A leucine set among alanines on a helix marks the site on this target, the OLD protein-like TOPRIM domain-containing protein from Actinomycetes. The binder was an 81-residue minibinder. All structures and binding outcomes described here came from computation, and none was measured.

Target sequence: MGASSRARTVVLVEGESDRLALAAAARRLGVDLGASSVEVLSMRGITNLRAHLLAHAAGPDRTRILGLYDTNEVGQVVRALAAVGMLRTVPVDPAALESLGFYGCVGDLEDEVIRAAGSAEVERSLAASGDLAKFRTFQSQPAQRERTIEAQLHRFAGTASGRKAGFAVDIILRIPAERMPGPLVRLIADAVGEPS

Starting binder: MSKKEKVKKAKEIVERIAKRDGGEDDKLVKHLLDHMDDLIENGVEDVQLEYLGEVILAVFRKEPIFKLTKEDVEELKSIVS

In the starting model, the binder's second and third helices and the loop between them faced the target. Each variant was built on the reference, meaning the best design up to that point, and compared with it.

## Variant 1: Q48D

Q48, on the binder's third helix, hydrogen-bonded to the backbone of target T47. In the Q48D variant, the predicted interaction with the target was greatly weakened. The model could not place the binder reliably, so no new contacts could be assigned. Aspartate is shorter than glutamine and has no amide to donate a hydrogen bond, so it probably could not maintain the link to the backbone. The starting design remained the reference.

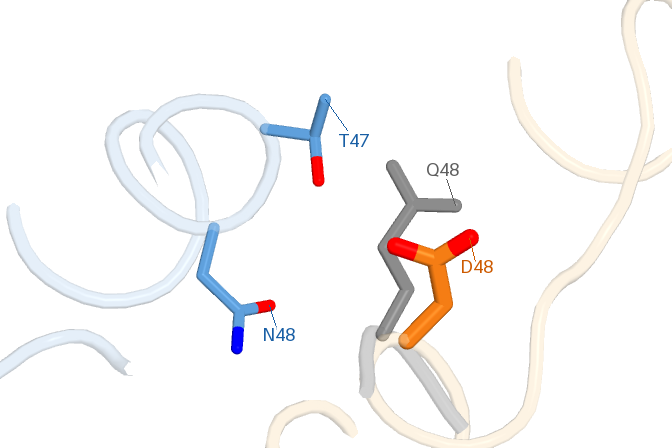
Q48D near target T47 and N48, with the old side chain in gray, the new one in orange and target residues in blue. In every panel, a dashed line is a polar contact in that particular model; the text goes by what most predictions agree on, which may be fewer bonds.

## Variant 2: M36L

M36, on the binder's second helix, had no consistent contact with the target. The binder bearing M36L was predicted to engage the target far less tightly than the reference did, and it had no dependable binding position. The contacts did not explain this. A branched leucine may have disturbed the binder's own packing. M36 was kept.

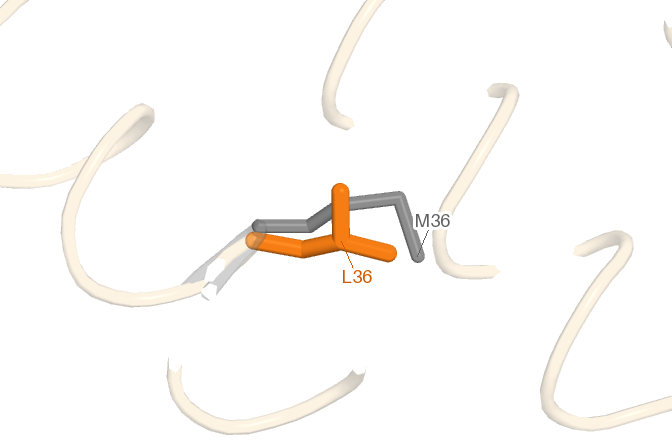
M36L on the binder, with no target residue close enough to be drawn.

## Variant 3: D38N

Binder D38, also on the second helix, only grazed target R50. Introducing D38N sharply lowered predicted binding and left the arrangement of the complex uncertain. Asparagine keeps the size of aspartate but removes its charge, so a loose attraction to R50 may have been lost. Such a faint contact was a thin explanation for so large an effect, however. The replacement was dropped.

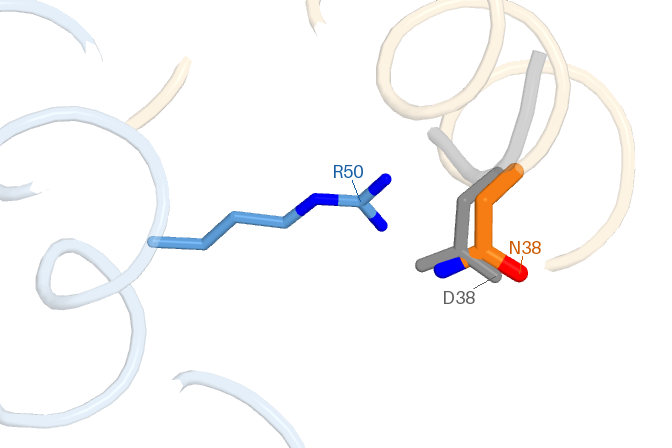
D38N shown with target R50.

## Variant 4: E45T

E45, in the loop before the binder's third helix, lay against target T47 and hydrogen-bonded to it. The E45T variant was expected to bind much less avidly than the reference, and no trustworthy complex emerged. Threonine can form hydrogen bonds, but it is short and uncharged, and it probably could not reach T47 as glutamate had. The reference was unchanged.

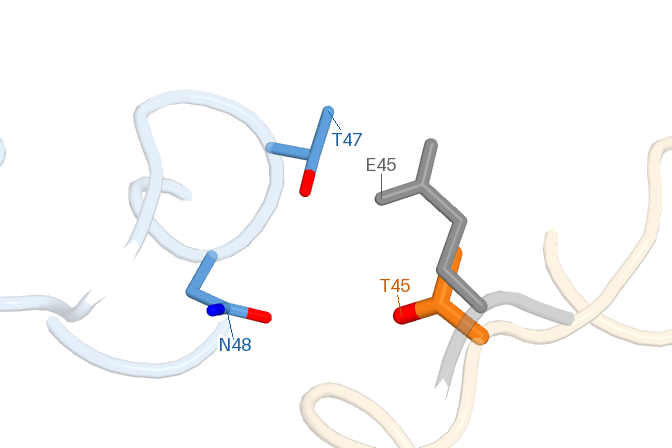
E45T shown with target T47 and N48.

## Variant 5: H31F

H31, on the binder's second helix, rested against target L54 and V84 and hydrogen-bonded to the backbone of A83. The sequence containing H31F was predicted to bind far more loosely, with its position on the target unresolved. A nonpolar side chain would seem to suit leucine and valine neighbors. Phenylalanine, though, gave up the hydrogen bond while adding a larger rigid ring that may not have fitted. It was not carried forward.

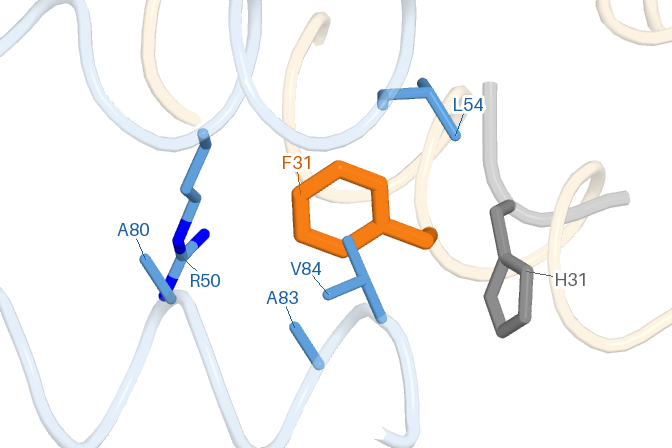
H31F shown with target R50, L54, A80, A83 and V84.

## Variant 6: E45M

This replacement returned to binder E45, the hydrogen-bonding partner of target T47. In the E45M variant, the modelled interaction was much weaker, and the binder found no settled placement. Methionine has roughly the reach of glutamate but lacks its carboxylate. Together with E45T, this suggested that the position needed a good hydrogen-bond acceptor as well as length. E45 stayed.

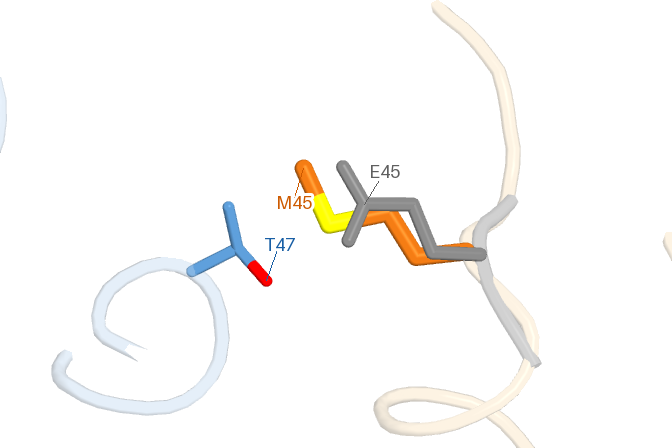
E45M shown with target T47.

## Variant 7: L28R

L28, on the binder's second helix, made a nonpolar contact with target A58. The binder bearing L28R was predicted to engage the target much less tightly than the reference, and its contacts could not be read with any confidence. An alanine methyl group offers nothing to balance a charge, so arginine probably made a poor partner here. Leucine was retained.

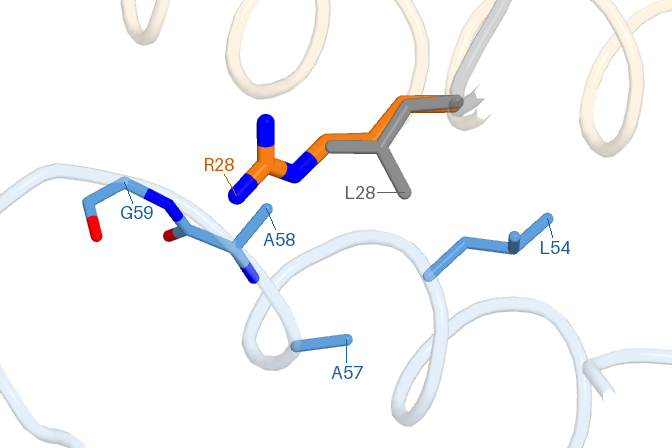
L28R shown with target L54, A57, A58 and G59.

## Variant 8: K62E

K62, on the binder's third helix, leaned on target A58 and formed a salt bridge with target D61. Introducing K62E lowered computed binding by a wide margin, leaving no reliable model of the complex. The charge reversal would have set one carboxylate near another, likely turning attraction to D61 into repulsion. The variant was discarded.

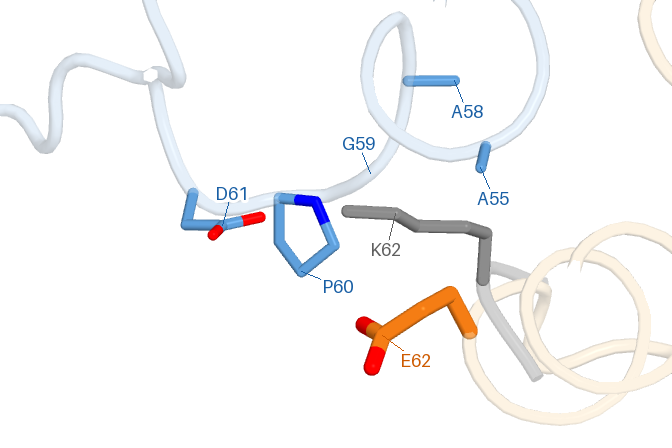
K62E shown with target A55, A58, G59, P60 and D61.

## Variant 9: K62F

Here phenylalanine took the place of the same lysine, which had touched target A58 and paired with D61. The K62F variant was expected to bind far less avidly than the reference, and its docking was uncertain. Since a neutral side chain also fared badly, repulsion could not be the whole story at this position. The likely common cause was loss of the salt bridge. K62 was kept.

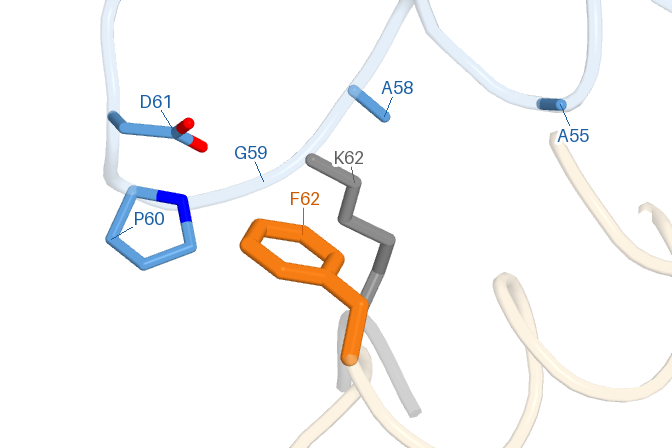
K62F shown with target A55, A58, G59, P60 and D61.

## Variant 10: E45R

Arginine was tried next at binder E45, whose side chain contacted and hydrogen-bonded to target T47. The sequence containing E45R bound far more loosely in the prediction, without a well-defined position. Arginine donates hydrogen bonds where glutamate accepts them, and its positive charge may also have suited a site bearing target R44 and R50 poorly. Like threonine and methionine, it lacked the carboxylate. The reference stood.

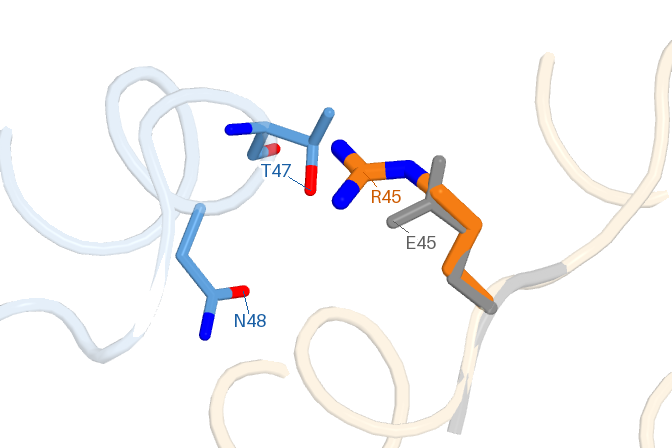
E45R shown with target T47 and N48.

## Variant 11: Y51N

Y51, on the binder's third helix, covered target A51, H52 and A55 and hydrogen-bonded to H52. In the Y51N variant, the predicted interaction was severely weakened, and the model gave no credible placement. Asparagine is polar but much smaller than tyrosine, so it probably left this stretch of the target helix uncovered. The starting design was still the reference.

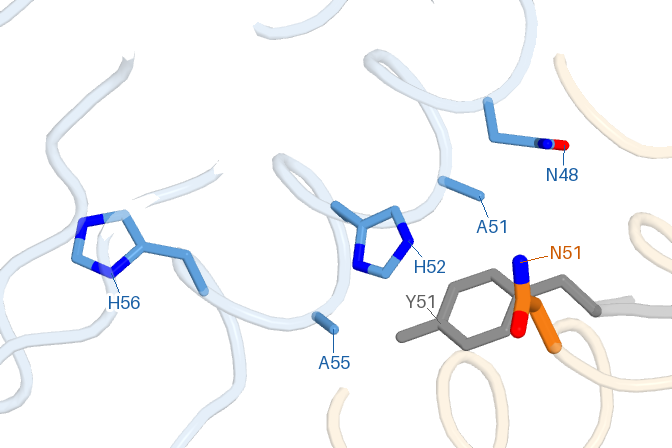
Y51N shown with target N48, A51, H52, A55 and H56.

## Variant 12: V55T

V55, on the binder's third helix, sat against target A51, L54 and A55. The binder bearing V55T was predicted to engage the target more tightly than the reference did. T55 stayed in contact with A51 and L54 and added a hydrogen bond to the backbone of A51, although the contact with A55 was no longer seen in this model. Threonine has nearly the shape of valine, with a hydroxyl in place of a methyl group. It probably preserved most of the fit while adding a polar anchor. This variant became the reference.

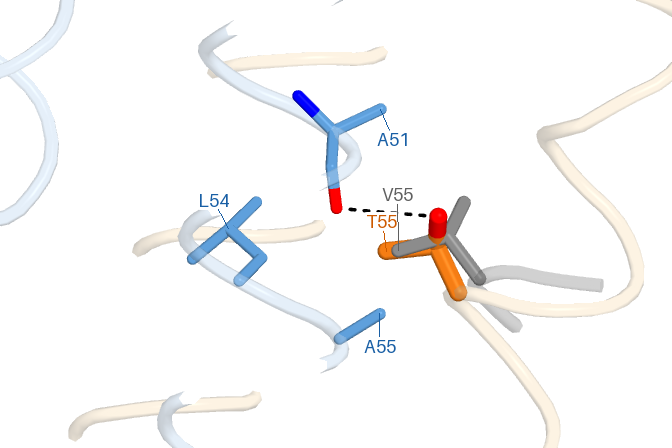
V55T shown with target A51, L54 and A55.

## Variant 13: Q48D with T55

Q48D was tried on the new reference, in which binder Q48 still hydrogen-bonded to the backbone of target T47. Introducing it greatly lowered predicted binding, and the binder again could not be positioned with confidence. The hydrogen bond from T55 apparently did not make up for losing the glutamine amide. The V55T design remained the reference.

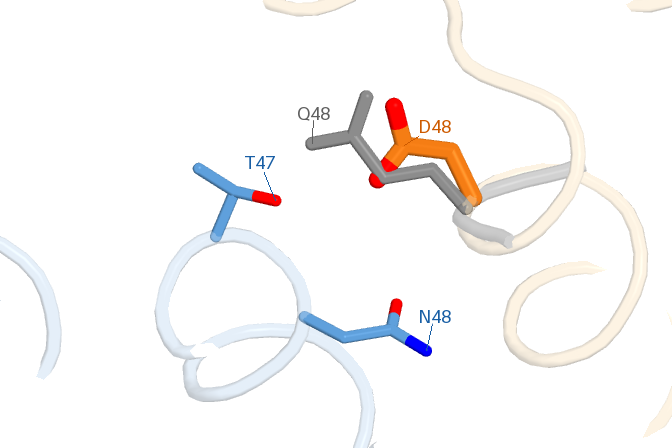
Q48D shown with target T47 and N48.

## Variant 14: H31M

Binder H31 still touched target L54 and V84 and hydrogen-bonded to the backbone of A83. The H31M variant was expected to bind more avidly than the reference. M31 kept the contacts with L54 and V84 but not the hydrogen bond. Binder L32 and V59 also came into contact with L54, while binder H35 lost touch with it.

The flexible methionine probably adapted to this nonpolar patch and let neighboring side chains close around L54. Since both methionine and phenylalanine removed the hydrogen bond, shape was the likelier cause of their different outcomes. The design with V55T and H31M became the reference.

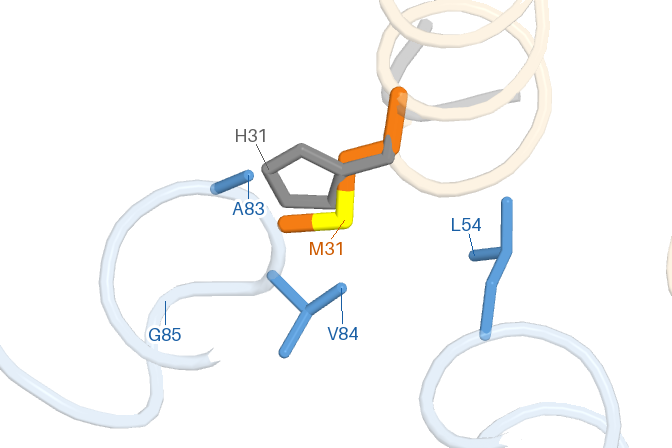
H31M shown with target L54, A83, V84 and G85.

## Variant 15: Q48D with M31 and T55

In this reference, binder Q48 both lay against target T47 and hydrogen-bonded to its backbone. The sequence containing Q48D was predicted to bind much more loosely, with no dependable complex. The same result on three backgrounds supported the inference that glutamine's reach or amide mattered, or that a negative charge was unwelcome here. Q48 was retained.

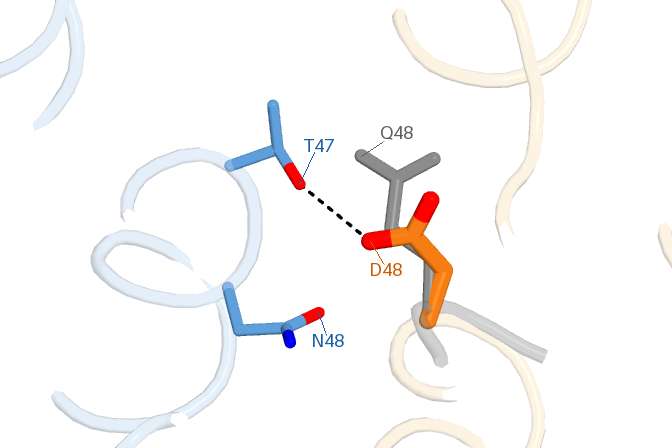
Q48D beside target T47 and N48.

## Variant 16: Y51I

Binder Y51 still spanned target A51, H52 and A55, though its hydrogen bond to H52 was absent from this reference. In the Y51I variant, the computed interaction was greatly weakened, and the binder's placement became unreliable. Neither polar asparagine nor nonpolar isoleucine had substituted for tyrosine, which suggested that the broad, flat ring was what counted. The replacement was not kept.

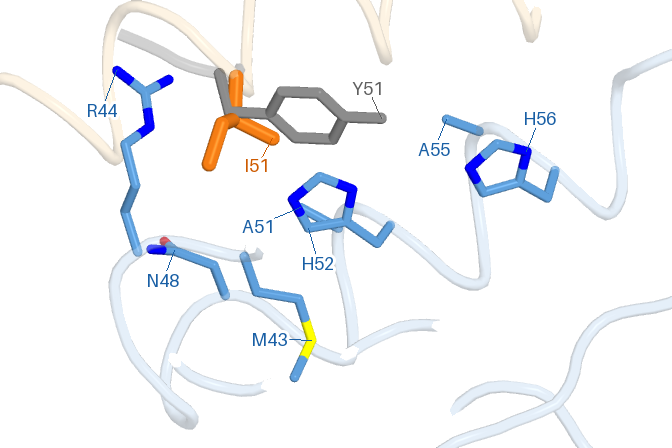
Y51I shown with target R44, N48, A51, H52, A55 and H56.

## What the predictions favored

The best design overall carried V55T and H31M. It was predicted to bind far better than the starting design, and its interface was modelled with confidence.

Final binder: MSKKEKVKKAKEIVERIAKRDGGEDDKLVKMLLDHMDDLIENGVEDVQLEYLGETILAVFRKEPIFKLTKEDVEELKSIVS

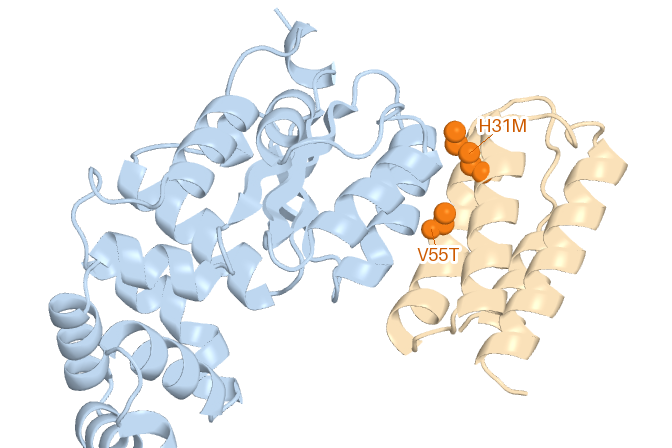
The whole final complex, with the target in pale blue, the binder in pale orange and the side chains that differ from the start as orange spheres.

The predictions favored close, mostly nonpolar coverage of the target helix. Binder M31, L32, T55 and V59 gathered around target L54, while L28 met target A58 and binder A58 met target A55. Position 31 did best with a flexible nonpolar side chain, position 51 with the tyrosine ring, and position 55 with a small side chain able to hydrogen-bond to the backbone of target A51.

Around this center, the models favored matched polar partners: binder E45 and Q48 at target T47, and lysine at position 62 opposite target D61. Binder E50 formed a salt bridge with target R44, and the backbone of binder V47 hydrogen-bonded to target N48, but neither position was varied. Binder K27 sat near the like charge of target R88 and was also untested.

The predictions argued against phenylalanine at binder position 31, arginine at 28, aspartate at 48, smaller side chains at 51, and removal or reversal of the charge at 45 or 62. M36L and D38N also fared badly despite little or no target contact. The starting interface may therefore have been easy to upset, so the chemical reasons offered for individual losses remain tentative.